# Shaping a minibinder against ribosomal protein bS16

The starting design is a 73-residue, three-helix minibinder that lays its first helix against bS16, a protein of the bacterial small ribosomal subunit. None of these binders has been made or tested, and both the structures and the effects on binding are predictions.

Target: MLMIRLQRIGKLKQPTYRLVVSEKARDTQAGSLEILGEFNPLLKEKAVTFKEDRIKYWMSKGAQPSETVHNILIDLGIISGKKKGKVNISKKRQTKLDAKKSQPAA

Starting design: GAAERAKNLERFVKTIMTILEYGDDDVDASREELEAAYLAAVEALPPKLQRRYRRDLRRYRRRRAAAGPPPPP

Predicted starting complex, target first:
């Protein structure tokens, strides 16, 4: 299964990210099929360089963006739709509630 | 030009905030690293935009704190 994911490529004090299409079973640090964009604040005018046509191409071939990538693409106007997932910061509270009612492995 | 640079850096700032709010196991980066990347990009923006995005980060941090205290290390 092909996925469009964010890959961190910067070192500790230099956070740089790539948007990549890769196979779901592979580590995000392994080689990718194609680099679909980058973002690095040090590049100023090119701090965010998303290849919109390549992103749309791979999605038309069945590549699935992660929930985070999906939301980013909506924010950037590259795709349209409703945002997915819940806000990440409430995850700990939901896990506590579930533990009281049952014993989930969260 | 400078306007294009500021617009592109704004996209970066918004992307990081989306990752902070919605990102989970799909992103190989810590919250502290993402917040540092956010602030580094904000420092390169014009002052009016810096104030806006610093306020957004403070609101995010406040919401995170209200969700419950983190466990001790």
């Amino acid at each position: 299964m092909l996925m469009i994911r964010l890959q961190r490529i910067g070192k500790l004090k230099q956070p740089t990210y790539r948007l990549v299409v890769s196979e779901k079973a592979r580590d995000t640090q392994a080689g990718s099929l194609e680099i679909l964009g980058e973002f690095n604040p040090l590049l100023k005018e090119k701090a965010v360089t998303f290849k919109e046509d390549r992103i749309k191409y791979w999605m038309s071939k069945g590549a699935q963006p992660s929930e985070t990538v999906h939301n980013i693409l909506i924010d950037l106007g590259i795709i349209s739709g409703k945002k997915k997932g819940k806000v990440n910061i409430s995850k700990k509270r939901q896990t506590k509630l579930d533990a009281k009612k049952s014993q989930p492995a969260a | 030009g400078a306007a294009e640079r500021a617009k592109n850096l704004e996209r970066f700032v918004k992307t990081i905030m989306t990752i902070l709010e919605y990102g989970d196991d799909d992103v190989d980066a810590s919250r502290e690293e993402l917040e540092a990347a956010y602030l580094a990009a904000v420092e390169a923006l014009p002052p009016k935009l810096q104030r806006r995005y610093r306020r957004d980060l403070r609101r995010y941090r406040r919401r995170r704190a209200a969700a419950g205290p983190p466990p001790p290390p």

On binder helix 1, Phe12, Thr15, Ile16 and Ile19 gather around target Phe39, part of a hydrophobic patch that includes Leu6, Pro41 and Ile72. Binder Thr18 rests on target Asn71 and Ile72 and hydrogen-bonds to Asp75. Helix 3 leans on target Ile89.

## Helix 1 and the hydrophobic patch

The first mutant, Arg11Leu with Thr18His and Asp25Trp, is expected to be a weaker binder. The original Arg11 touches target Val48 and Leu76, and Thr18 bonds to target Asp75. The mutant cannot be placed reliably, so the fate of these contacts is unknown.

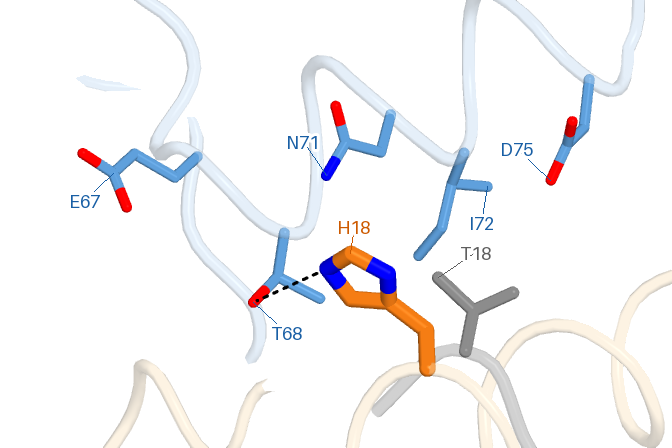
Thr18His is shown near target Asn71, Ile72 and Asp75, with the old side chain gray, the new one orange and target residues blue. In every panel, a dashed line is a polar contact in that particular model; the discussion ignores those that don't recur across predictions.

With Asn8Asp, Thr18His and Ile19Ser, predicted binding is weaker. The pose is again uncertain, but aspartate could repel target Glu45, and serine is a small, polar substitute for an isoleucine covering target Leu6, Phe39 and Ile72.

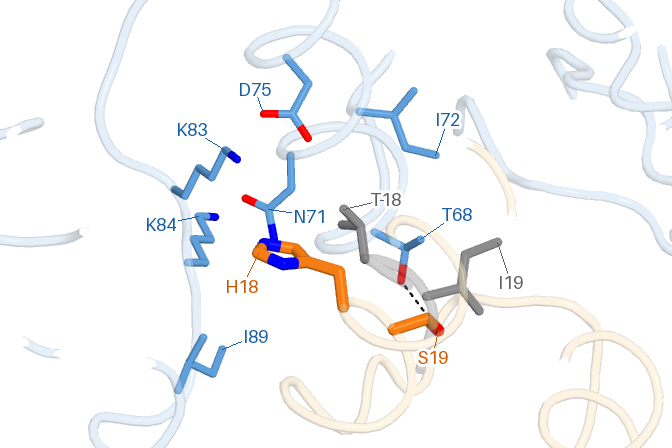
Thr18His and Ile19Ser appear with target Thr68, Asn71, Ile72 and Asp75.

Combining Arg11Lys, Thr18Phe and Tyr60Ile is predicted to be harmful. No trustworthy pose emerges. Phenylalanine cannot reproduce threonine's hydrogen bond to target Asp75, and the shorter Ile60 may not reach target Ile89.

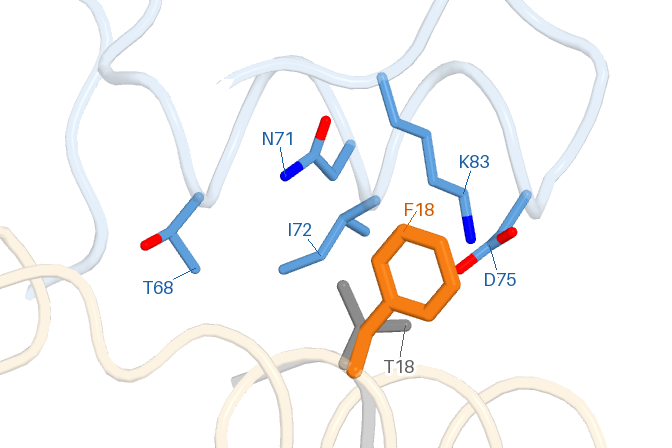
Thr18Phe, laid onto the earlier design's pose, is drawn with target Asn71, Ile72 and Asp75.

Asn8Leu, Phe12Leu and Thr15Val together are predicted to stabilize the complex. Leu8 stays against target Glu45, while Leu12 keeps target Phe39 and Pro41 and trades Val48 for Lys44 and Ala47. Val15 replaces threonine's hydroxyl with a methyl group and adds target Leu76 to Phe39 and Ile72, plausibly a better match for these greasy neighbors. This becomes the best design so far.

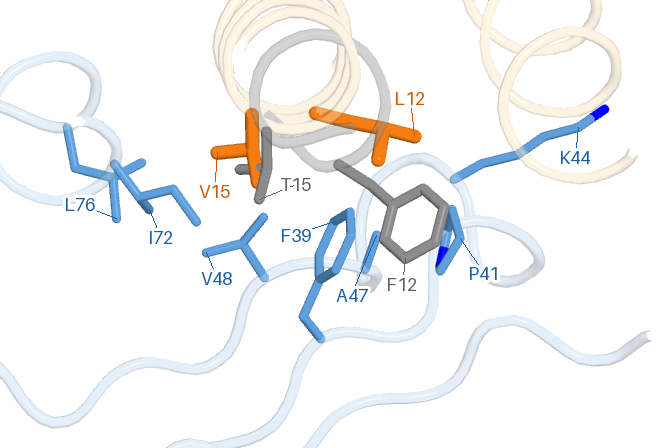
Phe12Leu and Thr15Val are shown among target Phe39, Pro41, Ile72 and Leu76.

## Helix 1 and the adjoining loop

Adding Thr18Val, Val27Leu and Ala29Ser makes predicted binding stronger. Val18 retains target Asn71 and Ile72 without the Asp75 hydrogen bond, so that bond appears dispensable. Where Val27 has no lasting contact, the longer Leu27 reaches target Leu6, Tyr17 and Thr68, and its backbone hydrogen-bonds to Tyr17. Ser29 forms a hydrogen bond to target Arg8. All three changes are carried forward and share the credit.

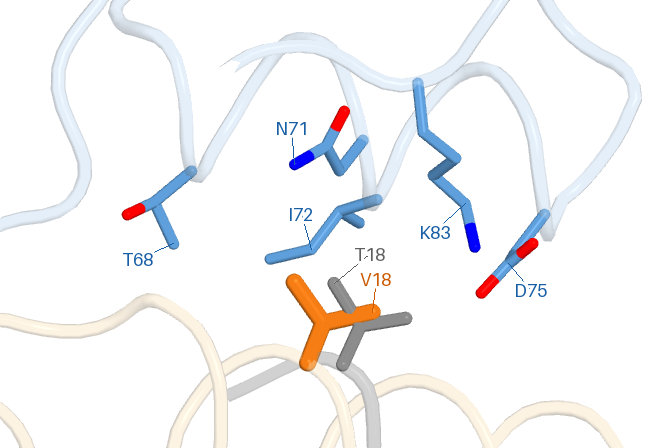
Thr18Val appears beside target Asn71, Ile72 and Asp75.

The pair Leu12Gln and Val18Trp is predicted to destabilize the complex. Gln12 hydrogen-bonds to the backbone of target Pro41 but gives up packing against Phe39. Trp18 adds target Lys83, Lys86 and a bond to Asp75, yet the binder shifts, and its Arg5 and Leu8 leave target Glu45. The new hydrogen bonds seem not to repay the disturbed fit.

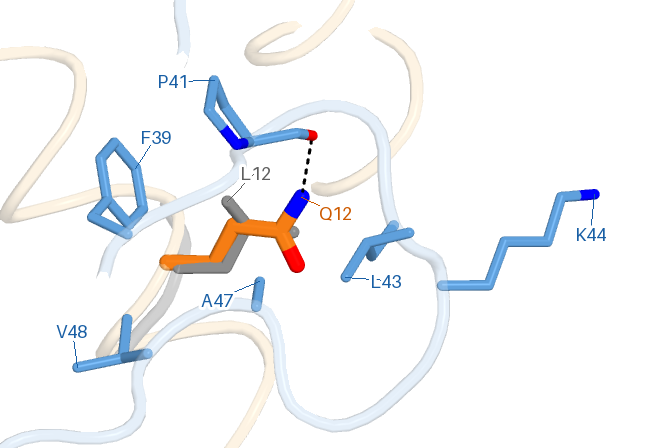
Leu12Gln is drawn with target Phe39, Pro41, Lys44 and Ala47.

The Ser29Asp and Leu34Phe mutant is expected to bind more weakly. Asp29 touches the target's Leu12 but lacks serine's bond to target Arg8, despite its complementary charge. Phe34 spreads from target Pro15 onto Tyr17, Phe39 and Pro41, while binder Ile19 loses Tyr17. The ring may be competing with helix 1 for space.

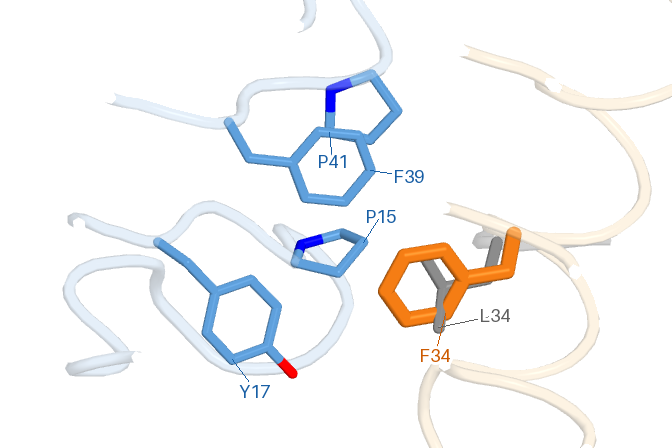
Leu34Phe is shown with target Pro15, Tyr17, Phe39 and Pro41.

## Around the rim

Arg5Phe, Ile16Ala and Ala67Val are predicted to be harmless, though no improvement. Phe5 still touches target Glu45 without the salt bridge, Ala16 only grazes target Phe39, and Val67 stays on target Arg93. New contacts from binder Arg11 and Val15 to target Val48 may offset the losses. The changes are not kept.

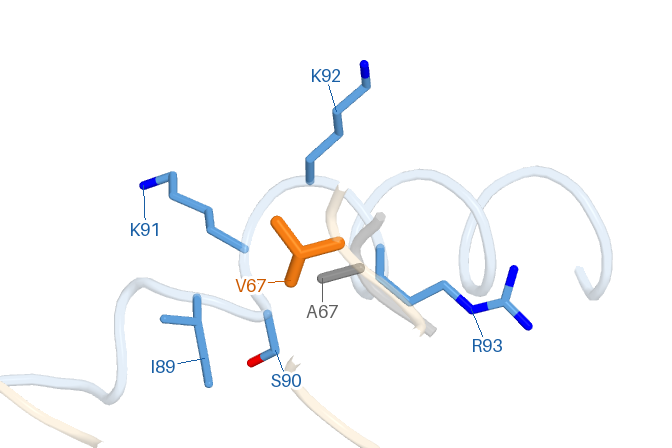
Ala67Val appears alongside target residues Ile89 through Arg93.

Lys7Arg, Leu8Arg and Ser30Asn leave predicted binding about the same. Position 7 remains off the target, and position 8 stays on target Glu45. Asn30 swaps a hydrogen bond to target Arg8 for one to the Lys13 backbone, while binder Asp26 forms a salt bridge with that arginine. This apparently even trade is also set aside.

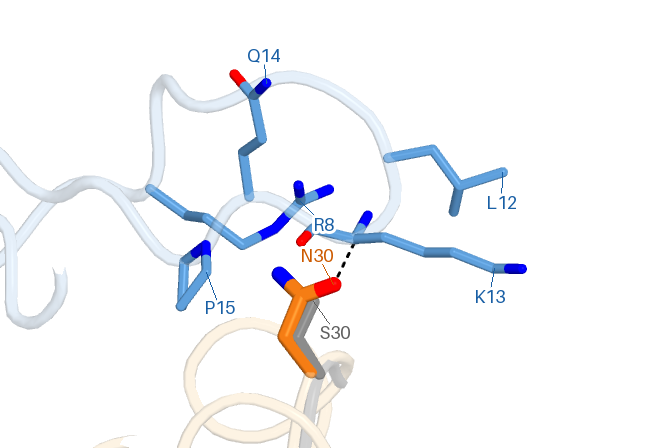
Ser30Asn is shown with target Arg8, Lys13 and Pro15, the old binder laid onto the new pose.

Pairing Asp28Ser with Ala44Glu is predicted to be helpful. Asp28 merely brushes target Ser90, and Ser28 has no steady partner. On helix 2, Glu44 forms a salt bridge with target Lys44, which alanine cannot do, and the backbone of binder Tyr22 gains a hydrogen bond to target Asn88. The salt bridge is a likely contributor, although untested alone. Both changes join the best design so far.

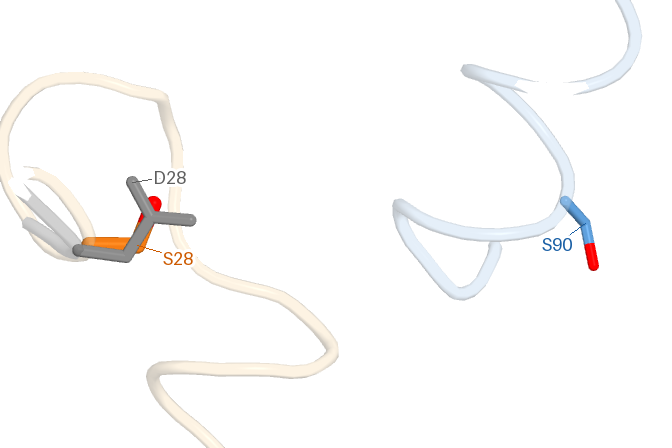
Asp28Ser is drawn with target Ser90.

## The central patch and the target's Asn88 loop

Leu12Val with Glu33Leu weakens predicted binding. Leu33 touches target Lys13 and Pro15 as glutamate does, but Val12 keeps only target Ala47, suggesting that it is too short to reach Phe39 and Pro41. Farther away, binder residues 21 to 23 lose their backbone hydrogen bonds to target Asn88.

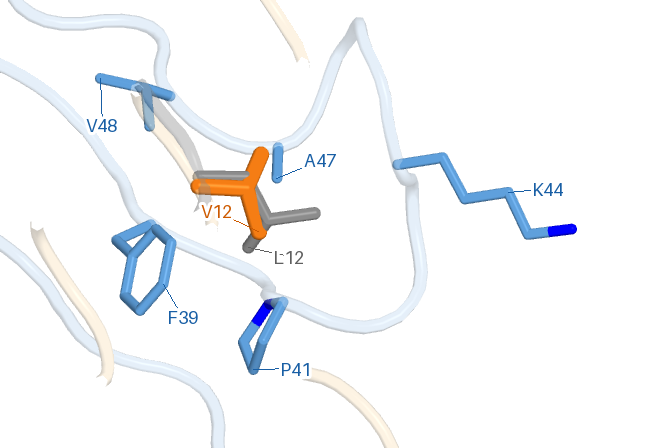
Leu12Val appears with target Phe39, Pro41, Lys44 and Ala47.

A mutant carrying Tyr22Gln, Asp24Ser and Tyr60Arg is expected to be a weaker binder. Tyr22 lies along target Gly85, Lys86 and Val87, whereas Gln22 hydrogen-bonds to target Asn71 and the Lys84 backbone. Ser24 has no steady contact, Arg60 leaves target Ile89, and backbone bonds to target Asn88 disappear. The tyrosines may help hold this target loop against the binder.

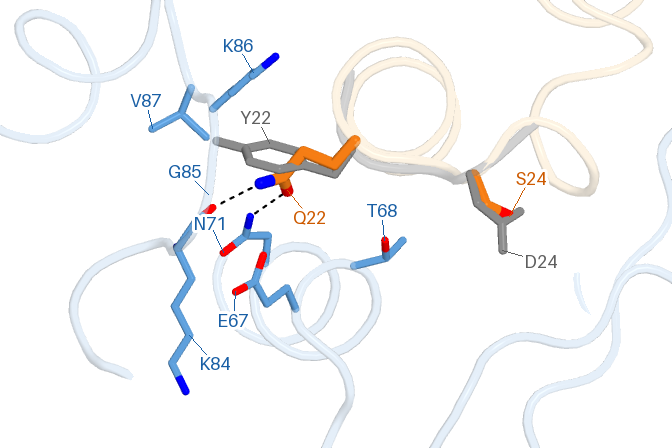
Tyr22Gln and Asp24Ser are shown with target Asn71 and Lys84 through Val87, the old binder laid onto the new pose.

Ile19Phe, Tyr60His and Arg64Met are predicted to destabilize the complex. Phe19 adds target Ile72 to Leu6, Tyr17 and Phe39, but binder Ile16 loses Phe39, perhaps through crowding. His60 lets go of target Ile89, while Met64 settles on it and on Asn88. These mixed gains and losses point to no clear cause.

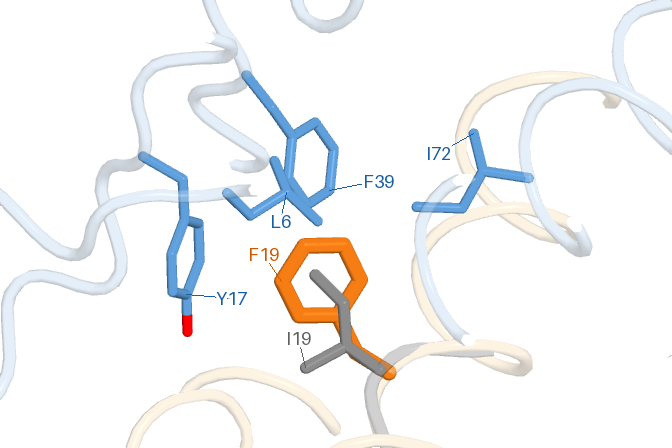
Ile19Phe is drawn among target Leu6, Tyr17, Phe39 and Ile72.

With Glu33Gln and Lys48Arg, predicted binding is essentially unchanged. Gln33 preserves the packing against target Lys13 and Pro15, so a negative charge seems unnecessary there. Binder position 48 stays off the interface. Neither change is retained.

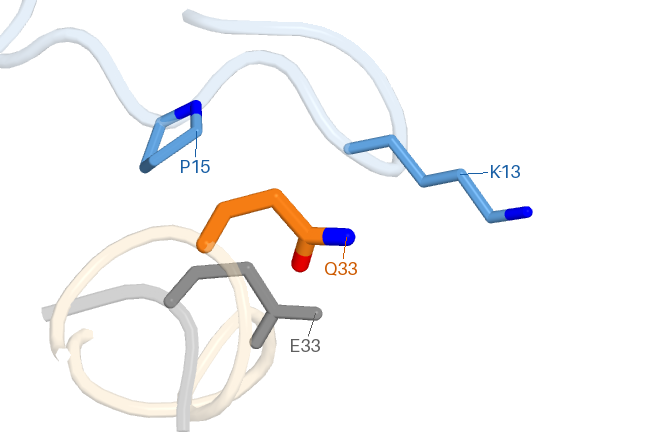
Glu33Gln appears beside target Lys13 and Pro15.

Together, Glu21Gln, Leu27Phe and Ala67Ser are predicted to be harmful. Phe27 loses leucine's hold on target Leu6, Tyr17 and Thr68, possibly because the rigid ring does not fit. Gln21 keeps a backbone bond to target Asn88, but binder Tyr22 and Gly23 lose theirs. Position 67 has little contact either way.

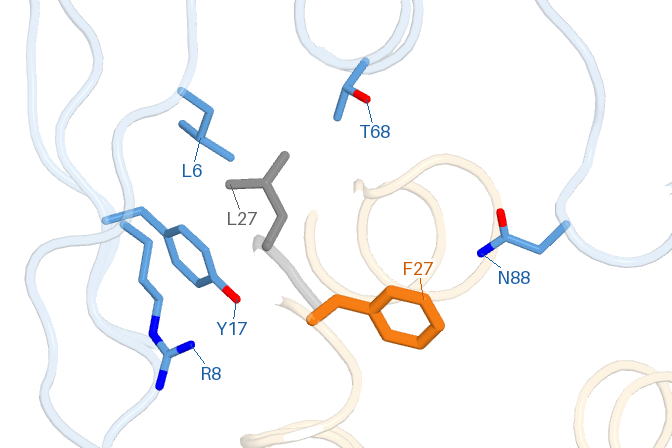
Leu27Phe is shown with target Leu6, Arg8, Tyr17 and Thr68.

The Gly1Ser, Glu21Leu and Pro69Gly mutant is expected to be a stronger binder. Positions 1 and 69 have no steady target contact before or after. Leu21 keeps the backbone pairing with target Asn88 and adds hydrophobic packing against Val87, which may outweigh the loss of binder Tyr22's bond to Asn88. All three changes are kept.

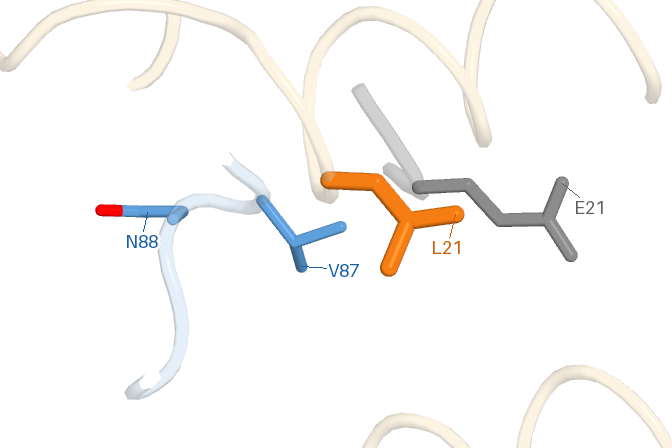
Glu21Leu is drawn with target Val87 and Asn88.

## The whole interface

That last mutant is the best overall, with far stronger predicted binding than the start. It carries Gly1Ser, Asn8Leu, Phe12Leu, Thr15Val, Thr18Val, Glu21Leu, Val27Leu, Asp28Ser, Ala29Ser, Ala44Glu and Pro69Gly.

Final design: SAAERAKLLERLVKVIMVILLYGDDDLSSSREELEAAYLAAVEELPPKLQRRYRRDLRRYRRRRAAAGGPPPP

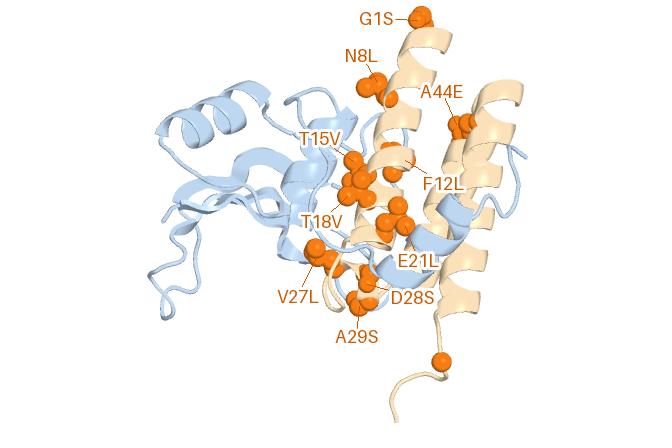
The final complex shows the target in pale blue and the binder in pale orange, with side chains that differ from the start as orange spheres.

## What bS16 wants from a binder

The predictions favor medium-sized aliphatic side chains over the target patch around Leu6, Tyr17, Phe39 and Ile72, supplied here by binder Leu12, Val15, Val18, Ile19 and Leu27. Along the target loop from Gly85 to Ile89, they favor packing by binder Leu21, Tyr22 and Tyr60, plus backbone pairing with target Asn88. Polar partners suit the rim, where binder Ser29 meets target Arg8 and binder Glu44 meets target Lys44.

Because the changes come in groups, lessons about single positions remain inferences. Still, the predictions argue against rings at binder positions 18, 19, 27 and 34, shorter or polar replacements at 12 and 19, and giving up the tyrosines at 22 and 60. They favor side chains that fill the available space while leaving neighboring contacts in place.